# Fitting a minibinder to an AraC family regulator

A protein surface that mixes oily and charged side chains poses a chemical problem: a binder must cover the first kind without stranding the second away from water. Here that surface is a mostly helical site on an AraC family transcriptional regulator from Parabacteroides merdae, and the binder is a 67-residue miniprotein with two helices joined by a loop.

Target sequence: MQERQYCETLLRMLQSELTGTKRKDLITKSIELILVYCSSFFDRQHSITNETKRSHIVSRLEHLLDDYYMAGEQHSNGLPTVRFCADCLCIAPNYLGDLIRQETGDSANHFIGRYVVRHAKDLLMSGKSVTETAYALGFDFPSHLSRLFNRIEGVTPSAYVRQVPKIESKI

Starting binder: MSEDELFERMMAFLLESYRVAEQLARQFAEEGEDEMAEEIRFLARALRFEYRPYVRALEARRRRRRQ

Co-folded model of the target and the binder:
């Protein structure tokens, strides 16, 4: 109850800045306080998260990455970083790395790379070029996608497209 | 107030906070304050992703109560 009252006050303060003087420190601190209060509320109310947090870290990271790309954040902010993911999950980057390694055997950075390559495969098979795919996923240069793709799959994106069976054939 | 109503109100609050933060970021970007706009967008992304677990928990509860 008390936390809700504080959040409502902070929201009203943010709303007033839309038509007001736009005091930069007030805006950023208010958003940060909203995040703290909501995170505390979430932790108390989300029994699954509190009790099974470690055992679900892979799912939480995948859903975060799904939301990142669904929202189009890569067009403004590039590839999702380990730091960004850790901040959203409210844990230290090293701790996220430890949890992901325990569950998957991969570093957090490598796990994110596998996620990106999975989506690159989907885009390539839908008919997008390597260049179009790289930019759609937030790479600055197509060669960066090709390097990551080859490291993960053992073949280049172009080779991958040639060797994948054409299930949705021209027939 | 039920727990479902409390979750829904917190979700509405988070969504509105995200919308206001995005509007503020756009206003700063239009004024040439790119560093400030980027900072607010970072915070807005955090607001957006903090409510995902609430939505998932609420949807799971609704599925169990199947009509």
């Amino acid at each position: 109850m008390q936390e809700r009252q504080y959040c409502e006050t902070l929201l009203r303060m943010l709303q007033s800045e839309l038509t007001g003087t736009k005091r930069k420190d007030l805006i950023t601190k208010s958003i940060e306080l909203i995040l703290v209060y909501c995170s505390s509320f979430f932790d108390r109310q989300h029994s699954i998260t509190n009790e099974t947090k470690r055992s679900h870290i892979v799912s939480r990271l995948e859903h975060l990455l799904d939301d990142y790309y669904m929202a189009g954040e890569q067009h403004s902010n590039g590839l999702p970083t380990v730091r960004f993911c850790a901040d959203c999950l409210c844990i230290a980057p090293n701790y996220l790395g430890d949890l992901i390694r325990q569950e998957t055997g991969d570093s957090a950075n490598h796990f994110i790379g596998r996620y990106v390559v999975r989506h690159a495969k989907d885009l390539l098979m839908s008919g997008k070029s390597v260049t179009e795919t790289a930019y759609a996923l937030g790479f600055d240069f197509p060669s960066h996608l090709s390097r990551l793709f080859n490291r993960i799959e053992g073949v280049t994106p172009s080779a991958y497209v040639r060797q994948v069976p054409k299930i949705e054939s021209k027939i | 107030m039920s727990e479902d109503e409390l979750f829904e109100r917190m979700m509405a609050f988070l969504l509105e906070s995200y919308r206001v933060a995005e509007q503020l970021a756009r206003q700063f970007a239009e004024e040439g304050e790119d560093e400030m706009a980027e900072e607010i967008r970072f915070l807005a992304r955090a607001l957006r992703f903090e409510y995902r677990p609430y939505v998932r928990a609420l949807e799971a509860r609704r599925r169990r109560r199947r009509q």

Every structure and effect described here is computed, not measured. Each step makes one replacement in the parent, the best design so far, and is compared with it.

## The binder's second helix

What does L47A do to a leucine that rests on the target's Ile31, Ile34 and Leu35? It is predicted to impair binding severely, and is dropped. Ala47 reaches only Leu35, and the whole binder shifts. A methyl group is probably too short to fill the space against this hydrophobic patch.

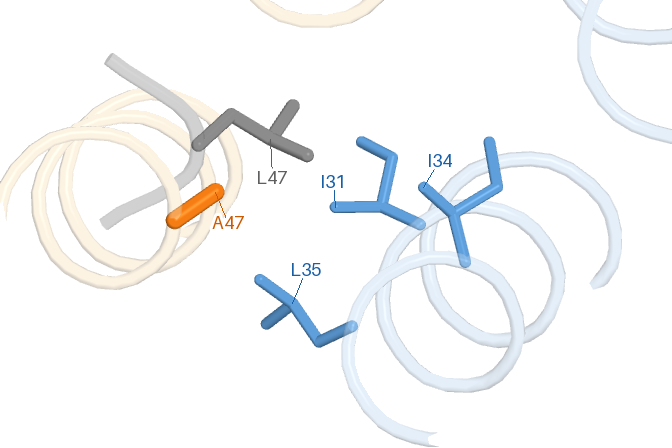
L47A beside target Ile31, Ile34 and Leu35, with the old side chain gray, the new one orange and target residues blue. Each close-up shows one of several predicted models, with close polar atoms joined by dashes; the text goes by what most predictions agree on, which may be fewer bonds.

How does R48P fare, given that Arg48 only grazes the target's Ala71? Predicted binding is weaker, so arginine stays. Pro48 brushes target Cys90, the binder moves, and contacts are lost along both its helices. Proline lacks the backbone hydrogen that a helix needs for hydrogen bonding, so the likely cause is a distorted helix.

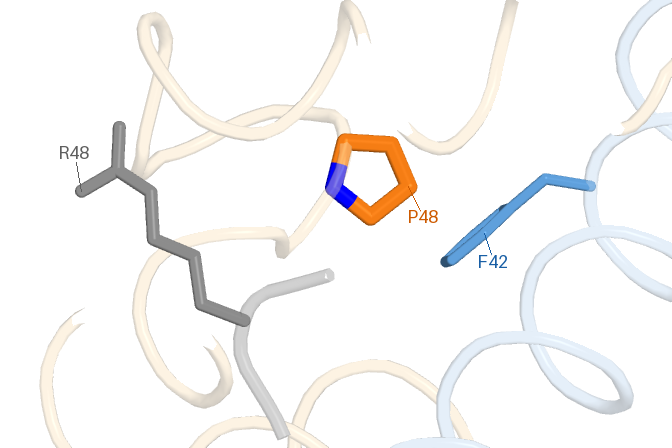
R48P with target Phe42, the old binder laid onto the new pose.

What follows from P53M, where the proline lies against the target's Phe42? This design is predicted to bind better and becomes the parent. Met53 keeps Phe42 and extends to target His63, while the binder's Phe7 also gains Phe42. Longer reach and a more regular helix could both contribute.

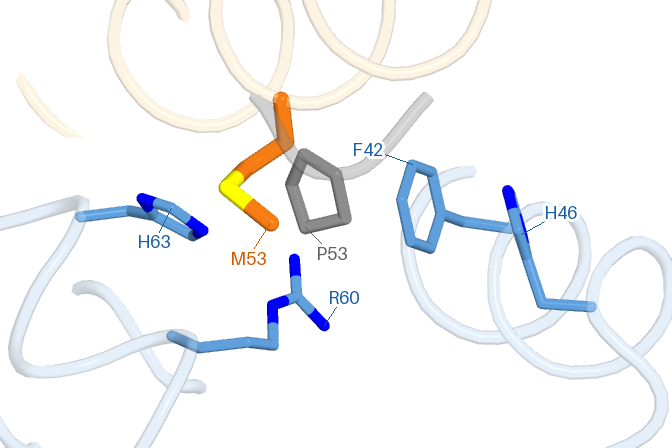
P53M with target Phe42, His46, Arg60 and His63.

## The first helix and the loop

What is the effect of Q27E, at a glutamine that hydrogen-bonds to the target's Lys22 and the backbone of its Leu18? Predicted binding is about the same, and the parent stands. Glu27 forms a salt bridge with Lys22 but loses the backbone bond, perhaps an even exchange.

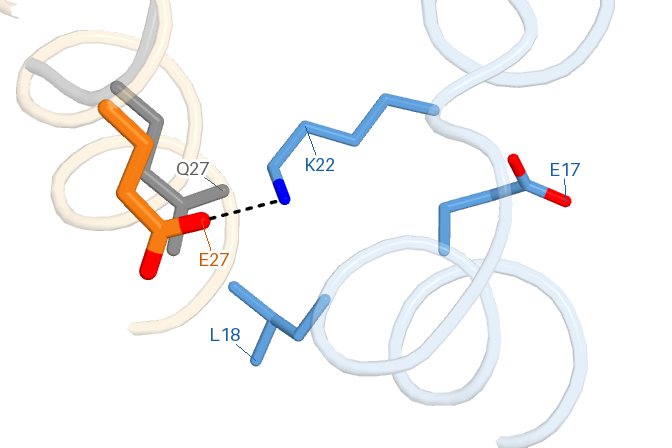
Q27E with target Glu17, Leu18 and Lys22.

Phe7 sits among the target's Phe41, Phe42, Gln45 and His46, so what comes of adding a hydroxyl through F7Y? The prediction hardly moves, and phenylalanine is retained. Tyr7 stays against Gln45 and hydrogen-bonds to His46 but leaves both aromatic partners. The polar gain may just offset the lost packing.

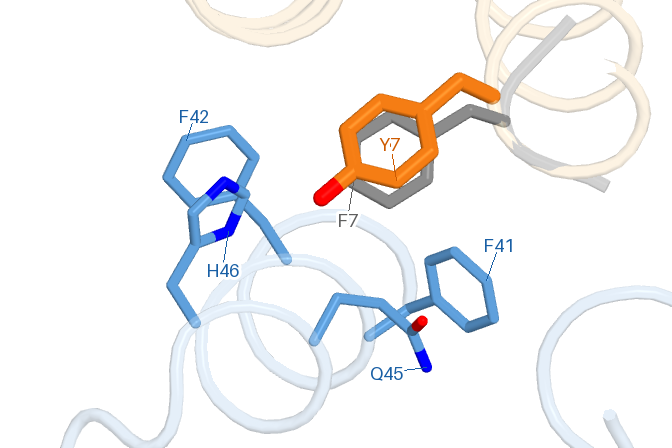
F7Y with target Phe41, Phe42, Gln45 and His46.

In the loop, how does E33Y affect a glutamate paired with the target's Lys24? It leaves predicted binding essentially unchanged and is not kept. Tyr33 finds no lasting partner. The lost salt bridge seems worth little, as is common where water competes for both charges.

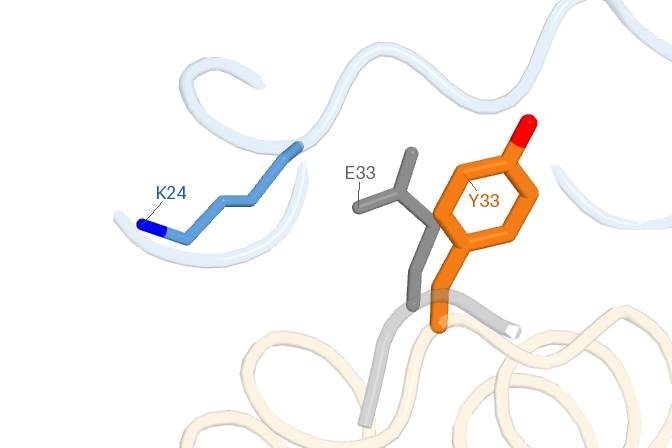
E33Y with target Lys24.

What about E31G, near the end of the first helix, where glutamate skims the target's Lys22? The design is predicted to bind about as well as the parent, which remains. Gly31 has no steady contact, but there was little to lose, and a helix end may tolerate the extra flexibility.

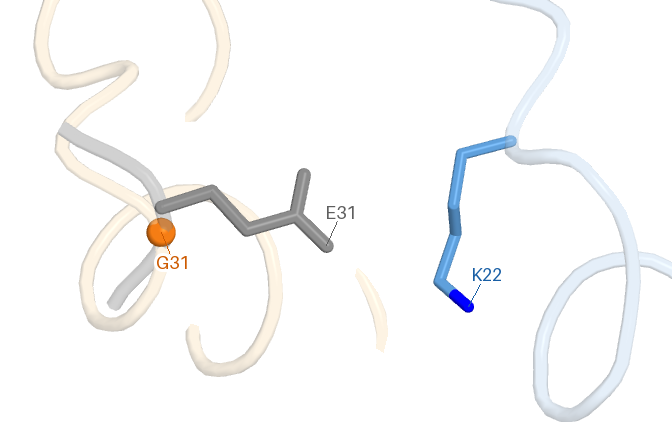
E31G with target Lys22.

## The middle stretches of both helices

In the current parent, Phe49 of the second helix leans on the target's His63 and Leu64. What does F49R bring? It is predicted to improve binding and is carried forward. Arg49 keeps both neighbors and adds target Asp67, though without a clear salt bridge, and several nearby contacts rearrange. This partly polar surface may suit a polar side chain better than a rigid, oily ring.

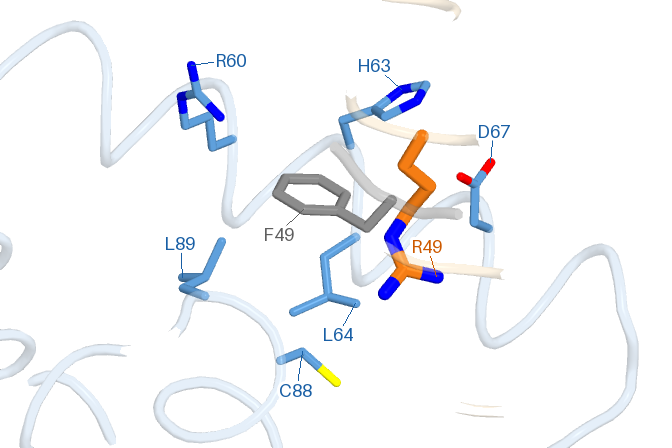
F49R with target Arg60, His63, Leu64, Asp67, Cys88 and Leu89.

What happens when R49S shortens that arginine, now against the target's His63, Leu64 and Asp67? Predicted binding holds level, and Arg49 stays. Serine loses all those contacts and only brushes target Cys88. This suggests that the preceding gain owes more to removing phenylalanine than to anything specific to arginine.

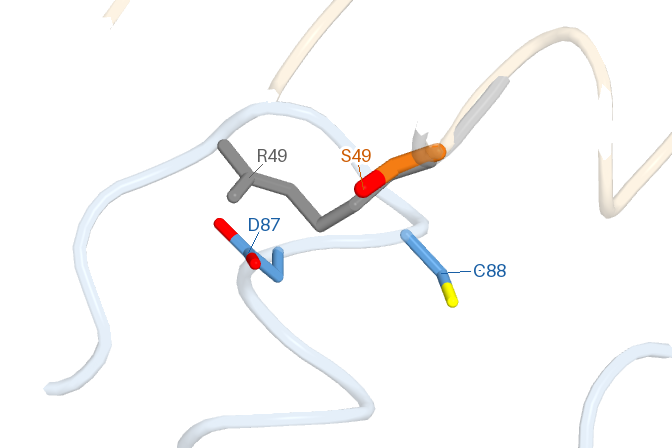
R49S with target Asp87 and Cys88, the old binder laid onto the new pose.

On the first helix, Val20 nestles against the target's Leu14, Gln15 and Leu18. How does V20Y compare? It is predicted to bind worse and is set aside. Tyr20 reaches target Leu11 and hydrogen-bonds to Gln15, but loses Leu14. The ring is probably too bulky to settle where valine does, and the new bond does not appear to compensate.

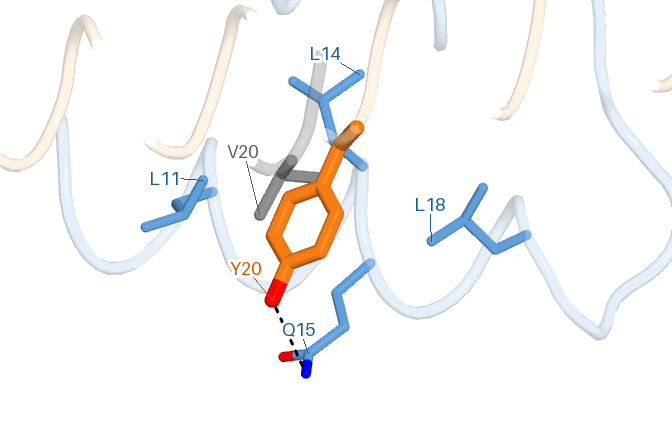
V20Y with target Leu11, Leu14, Gln15 and Leu18.

Back on the second helix, what does L47Q do where leucine now touches the target's Ile31 and Leu35? No appreciable change in binding is predicted, so leucine remains. Gln47 preserves both contacts and hydrogen-bonds to the backbone of Ile31. Set beside the alanine result, this suggests that the position needs enough length, and can accept a polar tip that finds a partner.

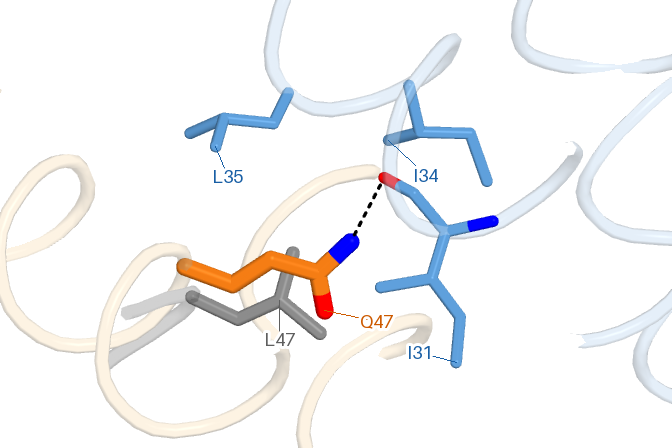
L47Q with target Ile31, Ile34 and Leu35.

Further along, Arg56 lies against the target's His63, so how does R56L turn out? Predicted binding is comparable, and the parent is unchanged. Leu56 makes no steady contact, and the salt bridge from binder Glu50 to target Arg60 also disappears. Neither interaction seems essential.

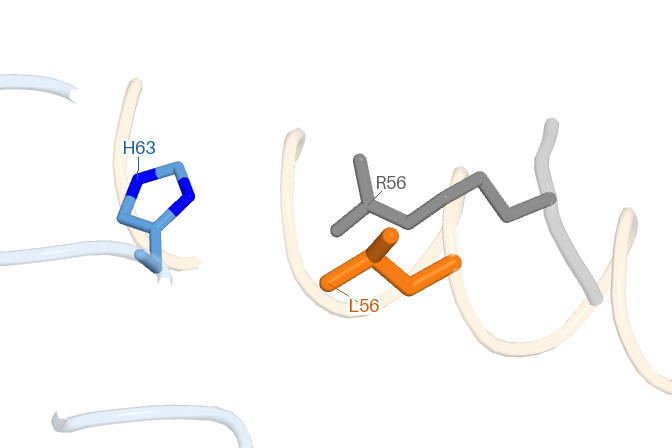
R56L with target His63.

## Along the first helix and around the loop

Arg9 sits close to the target's Arg4, a like charge. What does R9A change? Predicted binding stays much as it is, and the replacement is not adopted. Ala9 scarcely reaches Arg4. Any repulsion was probably mild, since flexible side chains can turn apart into water.

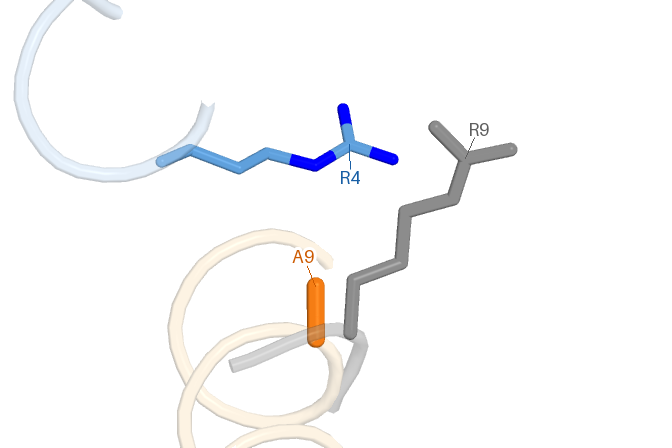
R9A with target Arg4.

What is the result of E16V, where glutamate rests on the target's Leu11? The effect on predicted binding is negligible, and Glu16 stays. Valine touches the same leucine and nothing more. The carbon stem of glutamate may already supply what packing is available.

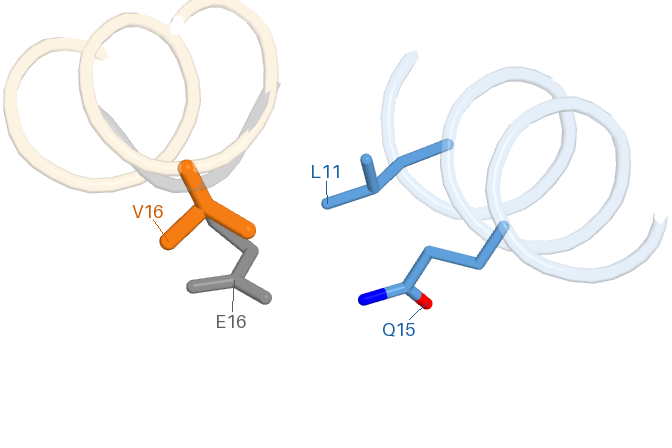
E16V with target Leu11 and Gln15.

How does V20T behave in valine's place against the target's Leu14, Gln15 and Leu18? It is predicted to bind on a par with the parent, which is retained. Thr20 keeps all these neighbors. Threonine has nearly the shape of valine, so alongside the tyrosine result, size appears to matter more here than a strictly oily surface.

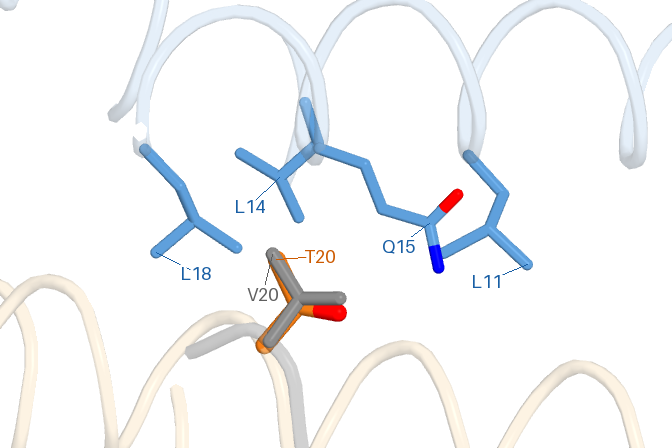
V20T with target Leu11, Leu14, Gln15 and Leu18.

Phe13 currently covers the target's Cys7, Glu8 and Leu11. Where does F13I lead? Predicted binding is stronger, and this design becomes the parent. Ile13 keeps Cys7 and Glu8 but gives up Leu11. Binder Arg9 gains a salt bridge to Glu8, although that also appears with V20Y, L47Q and V20T, which bring no benefit. The contacts do not explain the gain; a smaller side chain may simply seat the helix more easily.

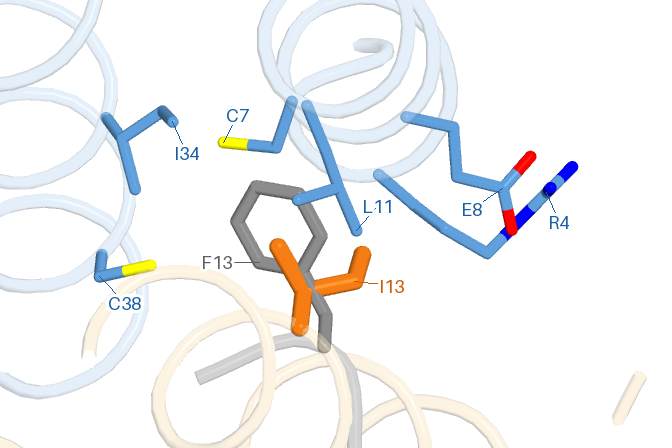
F13I with target Arg4, Cys7, Glu8, Leu11, Ile34 and Cys38.

In the loop, what does E33D do to the glutamate that pairs with the target's Lys24? Predicted binding is little altered, and glutamate is kept. The shorter Asp33 still makes the salt bridge. Since tyrosine is tolerated too, this position appears permissive.

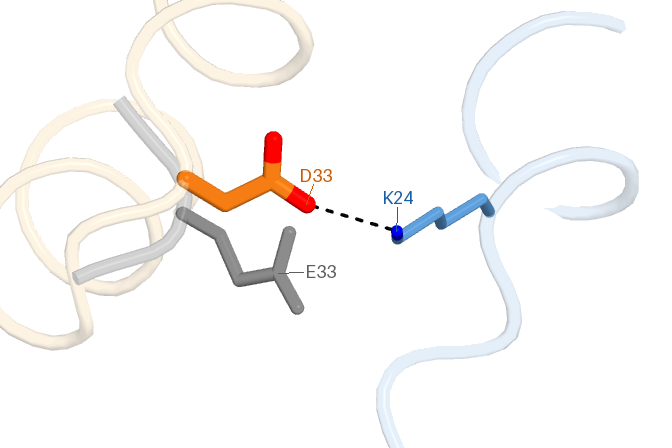
E33D with target Lys24.

Arg9 now touches the target's Arg4 and pairs with its Glu8, so what comes of reversing the charge with R9D? Binding is predicted to be similar, and the parent stands. Asp9 forms a salt bridge with Arg4 instead. Either charge finds a partner, and the earlier alanine suggests that neither pairing counts for much.

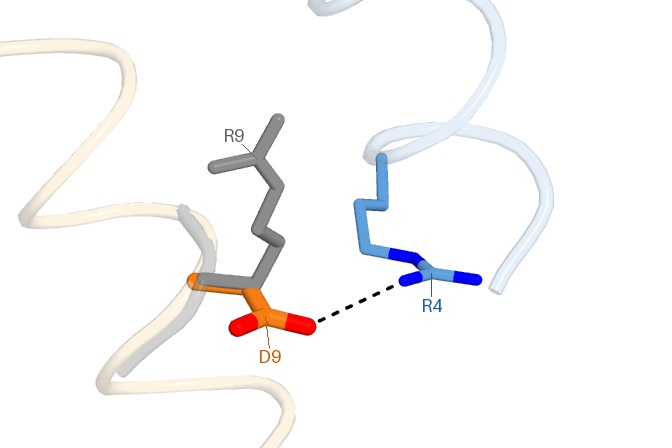
R9D with target Arg4, the old binder laid onto the new pose.

Early in the second helix, Glu39 lies against the target's Thr28. What does E39L do? It makes no real difference to predicted binding and is not taken up. Leu39 touches the same threonine, which probably offers little extra oily surface to bury. New contacts elsewhere, with Ile171 at the target's C-terminus, bring no evident benefit.

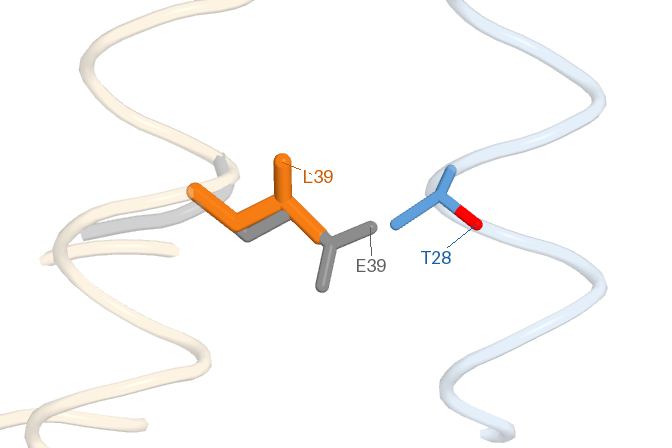
E39L with target Thr28, the old binder laid onto the new pose.

## What the target wants from a binder

The best design combines P53M, F49R and F13I. It is predicted to bind far better than the starting design, and its interface is modelled with confidence.

Final binder: MSEDELFERMMAILLESYRVAEQLARQFAEEGEDEMAEEIRFLARALRREYRMYVRALEARRRRRRQ

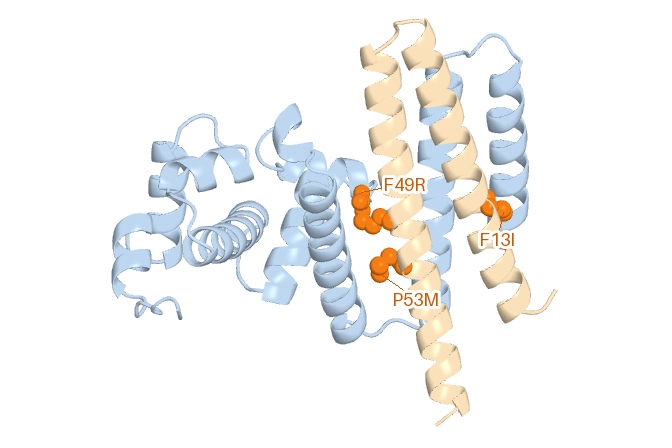
The final complex, with the target pale blue, the binder pale orange and the side chains that differ from the start as orange spheres.

The predictions favor a well-fitted hydrophobic core. Binder position 47 needs the reach of leucine or glutamine to cover target Ile31 and Leu35. Position 20 suits a small branched side chain, valine or threonine, against target Leu14 and Leu18. Isoleucine is preferred to phenylalanine at position 13, by target Cys7, and methionine to proline at position 53, by target Phe42. Position 49, near target Leu64, favors a polar residue over phenylalanine, with arginine and serine about equal. Either phenylalanine or tyrosine serves at position 7. The binder's Met10, Leu24, Phe28, Leu43 and Tyr54 also pack against the target in the model, though no step tests them.

Around this core, replacements at binder positions 9, 16, 27, 31, 33, 39 and 56 leave predicted binding much the same, even when they make or break a salt bridge. What the predictions disfavor is shrinking position 47 to alanine, crowding position 20 with a large ring, and placing proline within the second helix.